The binder, an antibody Fv, covers a patch of short strands and loops on an acyltransferase from Chloroflexota, whose sequence here may represent a single domain. The patch includes the target's N-terminus and mixes charged side chains with exposed nonpolar ones.

Target sequence: MARTPVYMPKFGMTMTEALIVEWHFKPGDQISAGDVLVTIETEKVNEDLEASVSGTLVELLYPADEEVPVGEIIAYIDAA

Starting design: VH: QVQLQESGPGLVKPSETLSLTCTVSGFSVSEYLMHWVRQAPGKGLEWLGVILNPDVTLYNTPFTSRLTISVDTSKNQFSLKLSSVTAADTAVYYCARQGKGAIAHWGQGTLVTVSS VL: EIVLTQSPDFQSVTPKEKVTITCRASQSVDKLLHWYQQKPDQSPKLLIKHASKLESGIPSRFSGSGSGTDFTLTINSLEAEDAATYYCQQTYYWPYTFGQGTKLEIK

The two are predicted to dock like this:
């Protein structure tokens, strides 16, 4: 079972980072594709980032209230 | 500050159960992936297992029948029990915390010797 | 299970030299490969995570590179305090595995 990284996405061409507002799951939780993993704030707009795979959430790499650069790994899911 | 401290008997007789406790401070044991890693004298590092939360543990394949890792969130501790030990289980045992994809915080390690 | 093979097993080095240690994975681990330093009678210390990201507080003379199966740890100007054993570790598959170690000694 391979570990799937979740990356901080880039929504706009000039976006360089985003704030993690709230994680909706914790390590060990079962995730279904389409579940909202995390709410992030980009240029003062909140966006929901959905899981692209189903599996077990392994780790959250950054806590809420932290700015994270685009392209950083922010979570790991062990795909089902 | 983040601290991890292993404790337990330094000498265990063959066929008995090795039992260690890791007491942590500066964080809640329930918030991070917690690991046990050991190192036989003069040898490399060997990953034993991880606890993701109180209900989810994973063990290295050779240890699945002998190893139990558990957590006591009220005491901010997690524990290792390794049954039916032999001299091959003599090692320094480390508890460790995973952060940002890698194991960044380690206890000082405790030597456990398996001998008659 | 992923086997990590380090090279060399041992190297005697002179201060100020550039030192390169390699880690080869038996199958791709993407960039989920980390480097640790361990001095005698001490716990391992994380140096590099995700192949190339320097851990906070680690001197900039340490760097890492690679992806997939081939990874390198580089010490650009070795200092005496860098005498230690170095381990790579993968976190792509359970179980986590470590390389066998590379021991550096100062001449």
């Amino acid at each position: 079972m391979a570990r799937t990284p979740v990356y901080m996405p880039k929504f706009g061409m000039t976006m360089t980072e985003a704030l993690i507002v709230e994680w909706h799951f914790k390590p060990g939780d079962q995730i279904s594709a389409g579940d909202v993993l995390v709410t992030i704030e980009t240029e003062k707009v909140n966006e929901d980032l959905e899981a692209s795979v189903s599996g077990t959430l392994v780790e959250l790499l950054y806590p809420a209230d932290e700015e994270v650069p685009v392209g950083e790994i922010i979570a790991y899911i062990d795909a089902a | 500050q983040v601290q991890l401290q292993e404790s337990g008997p330094g000498l265990v007789k063959p066929s008995e159960t090795l039992s260690l406790t890791c007491t942590v401070s500066g964080f809640s044991v329930s918030e991070y992936l917690m690991h046990w890693v050991r190192q036989a004298p003069g040898k490399g590092l060997e990953w034993l297992g991880v606890i993701l939360n109180p209900d989810v543990t994973l063990y290295n394949t050779p240890f699945t029948s002998r190893l139990t890792i558990s957590v006591d969130t009220s005491k901010n501790q997690f524990s290792l029990k390794l049954s039916s030990v032999t001299a091959a289980d003599t090692a320094v045992y480390y508890c460790a915390r995973q952060g940002k994809g890698a194991i960044a915080h380690w206890g000082q390690g405790t030597l456990v010797t398996v001998s008659s | 299970e992923i086997v990590l093979t380090q090279s060399p097993d041992f190297q005697s080095v002179t201060p100020k030299e550039k030192v390169t240690i390699t880690c080869r994975a038996s199958q791709s681990v993407d960039k989920l490969l980390h480097w640790y330093q361990q001095k005698p009678d001490q716990s391992p210390k994380l140096l590099i995570k995700h192949a190339s990201k320097l851990e906070s507080g680690i001197p900039s003379r340490f760097s890492g590179s690679g992806s997939g199966t081939d990874f390198t740890l580089t010490i650009n100007s070795l200092e005496a305090e860098d005498a230690a054993t170095y381990y790579c570790q993968q976190t792509y598959y359970w179980p986590y595995t470590f390389g066998q170690g590379t021991k550096l000694e100062i001449k």

Numbering is sequential along each chain, and binder residues are marked heavy or light. The heavy chain lies over target P27, G28, V58, E59, L61 and Y62. The light chain surrounds target R3 and reaches M1, A2, E72, Y76 and D78. All structures and binding effects are computed estimates that await experimental confirmation.

Each step is compared with the reference, the best design so far, beginning with the starting design.

## Step 1: Heavy Q98E and K100F

In CDR-H3, heavy Q98 hydrogen-bonds to target E59, while heavy K100 bonds to E59 through its backbone and rests against target L61 and Y62. For Q98E with K100F, the prediction is that binding goes down.

The variant cannot be placed reliably, so its contacts are unknown. A glutamate beside target E59 plausibly causes repulsion, although the phenylalanine may also contribute. Neither mutation is kept.

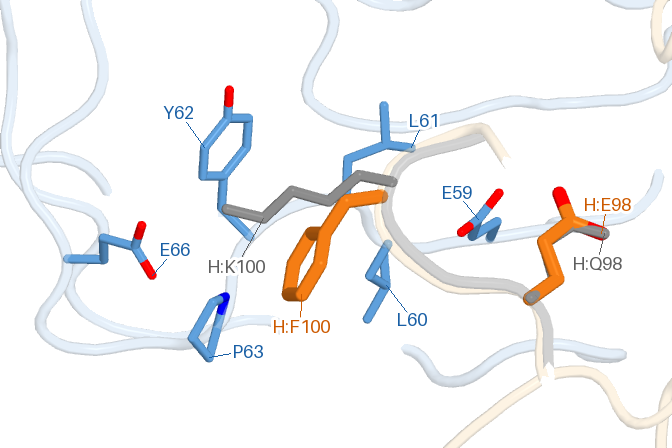
Heavy Q98E and K100F are laid onto the reference pose, with old side chains gray, new ones orange, and target E59, L61 and Y62 blue. Dashes in these pictures mark polar contacts in a single prediction; only those that persist from model to model count as bonds in the text.

## Step 2: Light K31L and L32V

In CDR-L1, light K31 only grazes target Y7 and I73, whereas light L32 sits against target R3 and Y76. If the binder receives K31L and L32V, it is predicted to bind less strongly.

No dependable pose emerges, and the reference stands. Valine is shorter than leucine and may fail to reach the same surface, but its effect cannot be separated from that of light K31L.

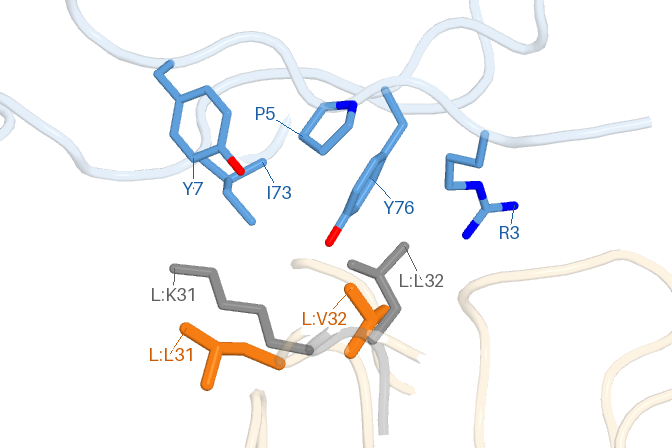
Light K31L and L32V appear with target R3, Y7, I73 and Y76.

## Step 3: Light L32V and Y93F

Light L32V, at the contact with target R3 and Y76, now accompanies light Y93F in CDR-L3, where tyrosine covers target M1 and A2. Were the binder to take on both, the expected result would be a loss of binding.

The new contacts are uncertain, and the pair is dropped. Suspicion falls on the valine shared with step 2, though neither step tests it alone.

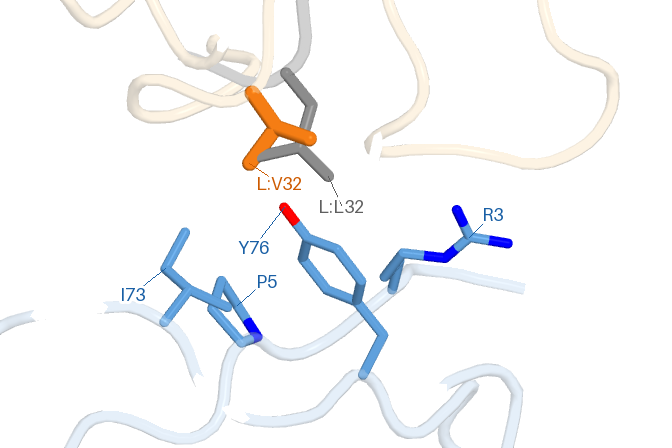
Light L32V is shown near target R3, P5, I73 and Y76.

## Step 4: Heavy G101M and light W94N

The backbone of heavy G101 hydrogen-bonds to target E59. Light W94 lies against target R3 and bonds to D78. In the calculation, the mutant carrying heavy G101M and light W94N looks like a step backward.

Its placement is unresolved. Methionine may crowd a close backbone approach, while asparagine lacks the broad ring that tryptophan offers an arginine. Both are discarded.

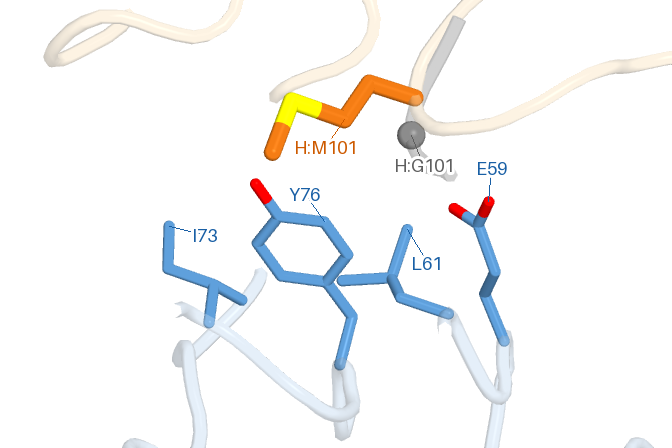
Heavy G101M is drawn with target E59, L61, I73 and Y76.

## Step 5: Heavy G101A and light Y96F

Heavy G101A adds a methyl group where the backbone meets target E59. Light Y96F removes the hydroxyl from a tyrosine that both touches and hydrogen-bonds to target R3. Together they push predicted binding downward.

There is no trustworthy pose to inspect, but either small change could disturb a hydrogen bond, since such bonds need the appropriate groups in close alignment. The reference is unchanged.

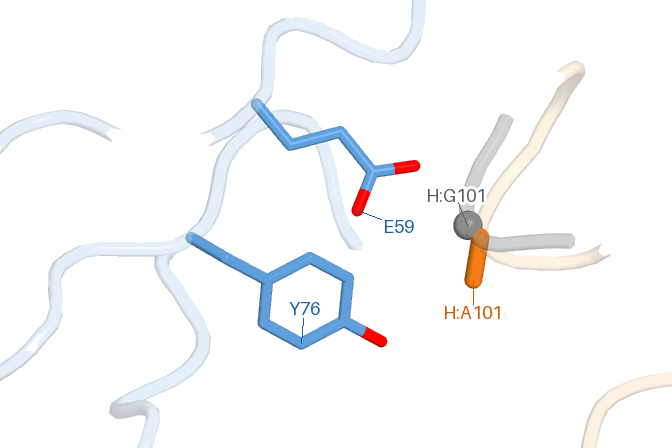
Heavy G101A appears beside target E59 and Y76.

## Step 6: Heavy N53M and G101F

Heavy N53, in CDR-H2, hydrogen-bonds to the backbone of target P27, and heavy G101 supplies its backbone bond to target E59. Should N53M and G101F be adopted, the target is expected to be held more weakly.

The model settles on no clear arrangement. Methionine cannot donate the amide's hydrogen bond, and phenylalanine may not fit where glycine does. Neither carries forward.

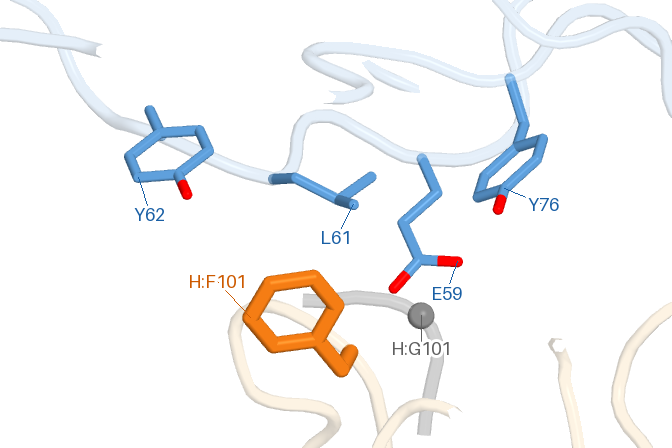
Heavy G101F is shown with target E59, L61, Y62 and Y76.

## Step 7: Light K31S and K53S

Light K31 brushes target Y7 and I73, and light K53, in CDR-L2, forms a salt bridge with target E72. For K31S with K53S, the prediction is that binding goes sharply up.

Neither serine makes a lasting contact, and the salt bridge is gone, so the contacts do not explain the gain. One possibility is that long, charged side chains at the rim cost more to immobilize and strip of water than they return. Both mutations enter the reference, with their separate contributions unknown.

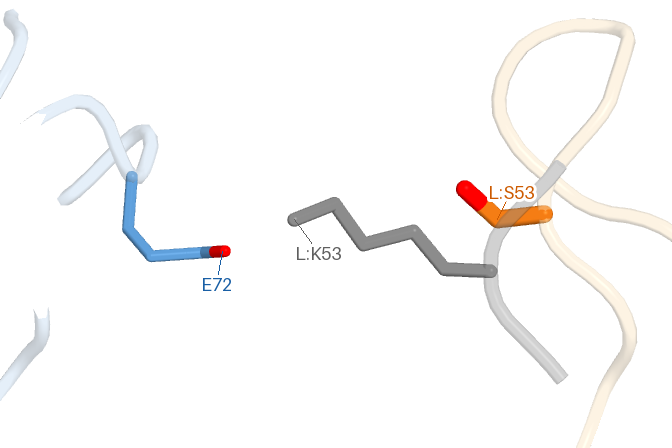
Light K53S is drawn with target E72.

## Step 8: Heavy L52N and light L32I

Heavy L52 covers target P27 and G28 in this reference, and light L32 still meets target R3 and Y76. If these leucines become asparagine and isoleucine respectively, the binder is predicted to bind far less strongly.

No reliable complex is obtained. Asparagine puts a polar group at a packing contact, while isoleucine branches closer to the backbone than leucine does. Either could spoil the fit, and both leucines stay.

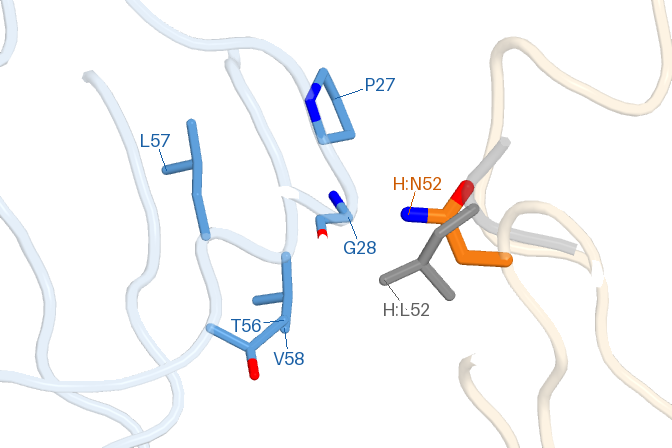
Heavy L52N appears near target P27, G28 and V58.

## Step 9: Heavy K100A and light T91R

Heavy K100 lies along target L61 and Y62, with its backbone bonded to target E59. The backbone of light T91 bonds to target R3. Were the binder to take on heavy K100A and light T91R, the computed result would be a large loss of binding.

The variant's geometry is uncertain. Alanine probably gives up packing, and the arginine would bring bulk and positive charge close to target R3. The pair is set aside.

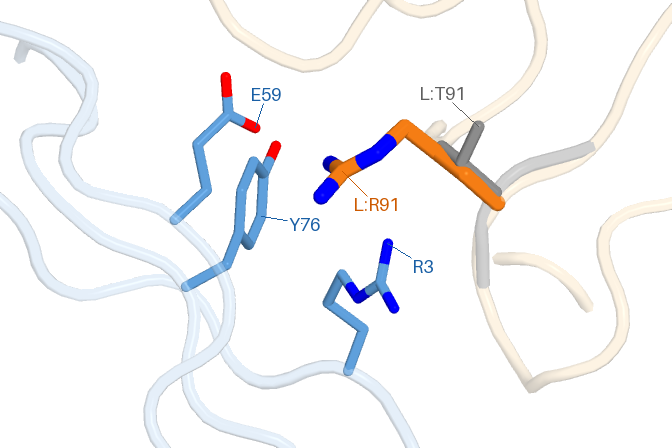
Light T91R is laid onto the reference pose beside target R3, E59 and Y76.

## Step 10: Heavy K100L and light Y92D

Heavy K100L replaces the lysine lying over target L61 and Y62. Light Y92D replaces a tyrosine that touches target A2 and R3 and pairs with R3 backbone to backbone. As modelled, this mutant looks like a step backward.

Heavy L100 spreads across target L60 through P63 but loses the backbone bond to E59. Light D92 touches target A2 and bonds to the R3 backbone. Elsewhere, heavy Q98 loses its bond to target E59, while light H50 gains one and meets target L61. Heavy N53 switches its bond from target P27 to G28, which heavy L52 no longer touches. The interface appears to shift, perhaps trading the CDR-H3 hydrogen bonds for less useful packing. The reference stands.

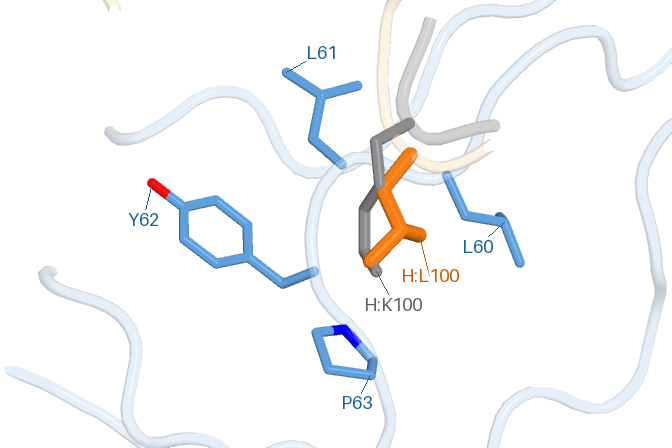
Heavy K100L is shown with target L60, L61, Y62 and P63, with the old binder laid onto the new pose.

## Step 11: Heavy L58I and light Y92D

Light Y92D again replaces the tyrosine at target A2 and R3, now alongside heavy L58I, at a CDR-H2 position with no persistent target contact. The pair pushes predicted binding upward.

Light D92 gives up the packing but keeps the backbone pairing with target R3 and adds a further hydrogen bond to that backbone. Heavy I58 makes no stable contact, so any effect of it is probably indirect. Aspartate is evidently tolerable here, which suggests that heavy K100L is the liability in step 10. Both mutations join the reference.

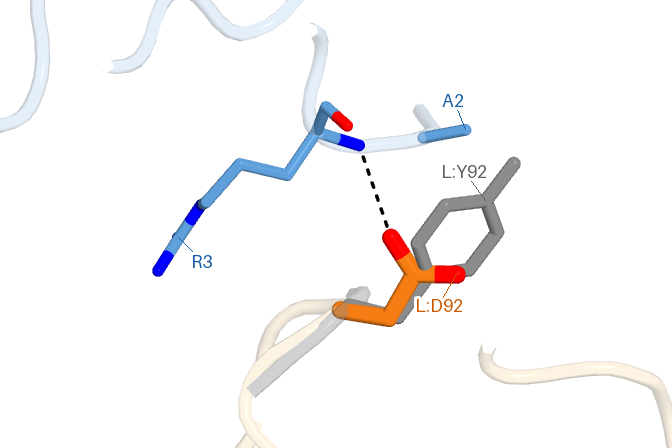
Light Y92D appears with target A2 and R3.

## Step 12: Light L32Y and H50Y

Light L32 rests against target R3 and Y76, and light H50 hydrogen-bonds to that same tyrosine. Should L32Y and H50Y be adopted, the target is expected to be held much more weakly.

The new contacts cannot be assigned. Larger rings converging on target Y76 may overfill the space, and the histidine's bond may be lost. Neither mutation is kept.

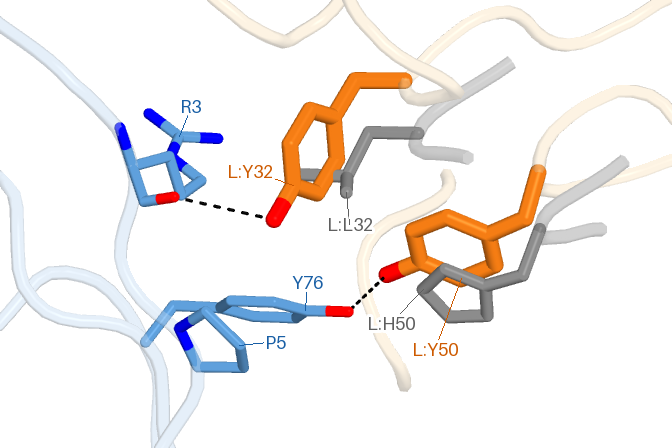
Light L32Y and H50Y are drawn with target R3, P5 and Y76.

## Step 13: Heavy Q98N and G99N

Heavy Q98 both bonds to and lies against target E59, which heavy G99 only skims. For Q98N with G99N, the prediction is that binding goes down.

Heavy N98 keeps the hydrogen bond but loses the packing, and heavy N99 remains marginal. The shorter amide at heavy 98 may fit less closely, or replacing glycine may strain the loop. The reference is retained.

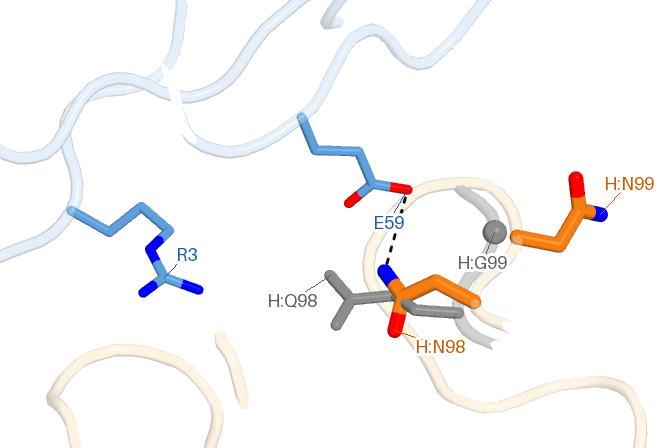
Heavy Q98N and G99N are shown near target R3 and E59.

## Step 14: Heavy L33F and light D92I

Heavy L33, in CDR-H1, nestles against target P27 and V58, while light D92 bonds to the backbone of target R3. If the binder receives heavy L33F and light D92I, it is predicted to bind far less strongly.

No convincing pose results. Phenylalanine may be too large for the leucine's site, and isoleucine, which has no polar side-chain group, may disturb the bonding to target R3. Both are dropped.

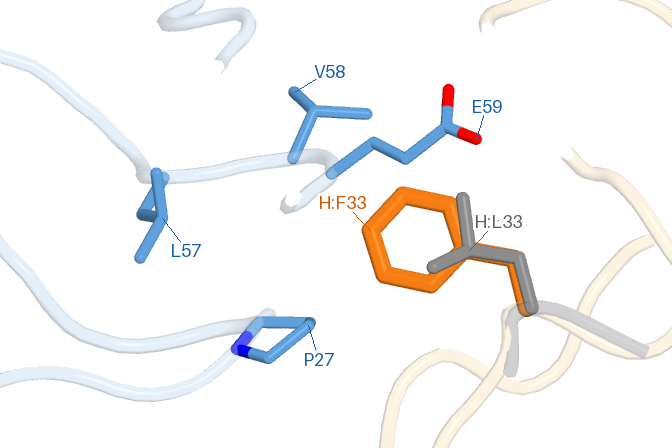
Heavy L33F is laid onto the reference pose near target P27, L57, V58 and E59.

## Step 15: Heavy G101A and light H50Y

Heavy G101A and light H50Y alter the residues that hydrogen-bond to target E59 and Y76 respectively. Were the binder to take on both, the expected result would be a large loss of binding.

The binding mode is again undetermined, and the reference stays. Each mutation also appears in an earlier unfavorable pair, which is consistent with tight space at both sites but isolates neither.

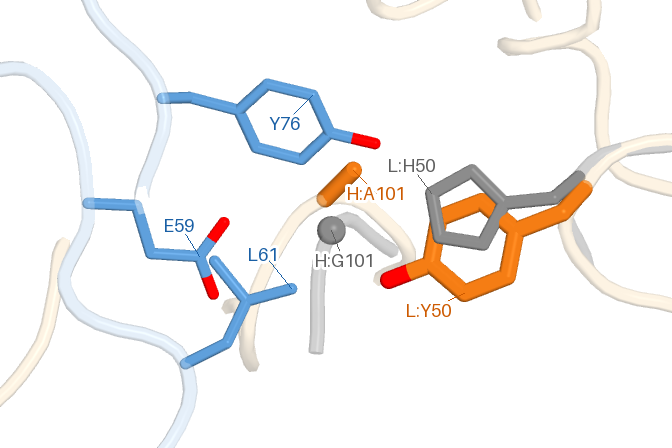
Heavy G101A and light H50Y are laid onto the reference pose with target E59, L61 and Y76.

## Step 16: Light D92Y and Y93K

Light D92Y restores tyrosine where aspartate bonds to the backbone of target R3, and light Y93K replaces the ring over target M1 and A2. In the calculation, this mutant looks like an improvement.

Light Y92 regains contact with target A2 and keeps the backbone pairing, giving up the aspartate's extra bond. Light K93 still covers target M1 and A2, presumably with the hydrocarbon part of its side chain, so a ring seems unnecessary there. The contacts do not reveal which mutation brings the gain. Both enter the reference.

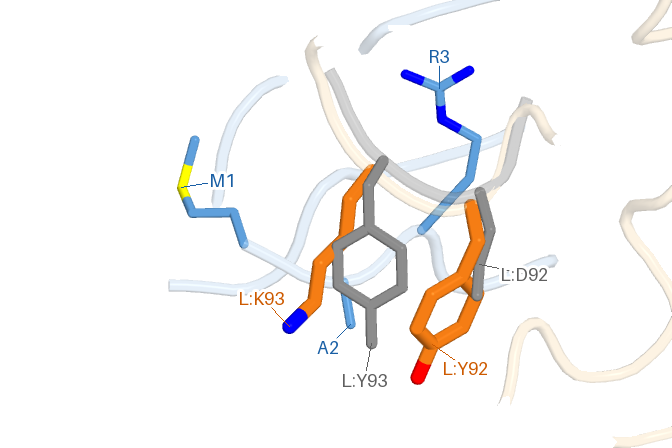
Light D92Y and Y93K appear with target M1, A2 and R3.

## The resulting design and the target's preferences

The step 16 variant is the best overall, with a confidently modelled interface and predicted binding far better than that of the start. It carries heavy L58I and light K31S, K53S and Y93K, with light 92 back to tyrosine.

Final design: VH: QVQLQESGPGLVKPSETLSLTCTVSGFSVSEYLMHWVRQAPGKGLEWLGVILNPDVTIYNTPFTSRLTISVDTSKNQFSLKLSSVTAADTAVYYCARQGKGAIAHWGQGTLVTVSS VL: EIVLTQSPDFQSVTPKEKVTITCRASQSVDSLLHWYQQKPDQSPKLLIKHASSLESGIPSRFSGSGSGTDFTLTINSLEAEDAATYYCQQTYKWPYTFGQGTKLEIK

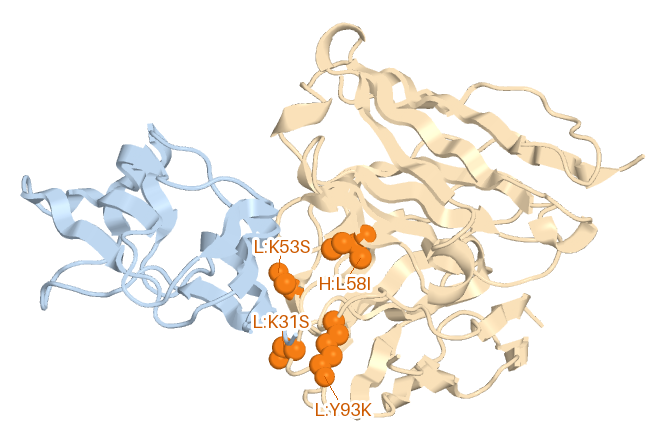
The final complex shows the target in pale blue and the binder in pale orange, with side chains that differ from the start as orange spheres.

Because the mutations come in pairs, preferences at single positions remain inferences. The predictions favor an interface centered on target R3 and E59. Around R3, they favor aromatic side chains that can also hydrogen-bond, light W94 and Y96, supported by backbone bonds from light T91 and Y92. At target E59, they favor the longer neutral amide of heavy Q98 and backbone bonds from heavy K100 and G101, with the lysine lying across target L61 and Y62.

Around this core, the predictions favor leucines at heavy 33 and 52 over target P27 and at light 32 against target Y76, with hydrogen bonds from heavy N53 and light H50. There is more freedom at the edge, where serines at light 31 and 53 are preferred together even at the cost of a salt bridge, light 92 accepts tyrosine or aspartate, and light 93 accepts lysine. The changes to avoid, on these predictions, are like charges at heavy 98 beside target E59 or light 91 beside target R3, a side chain at heavy 101, a larger ring at light 50, and any reshaping of the contacting leucines.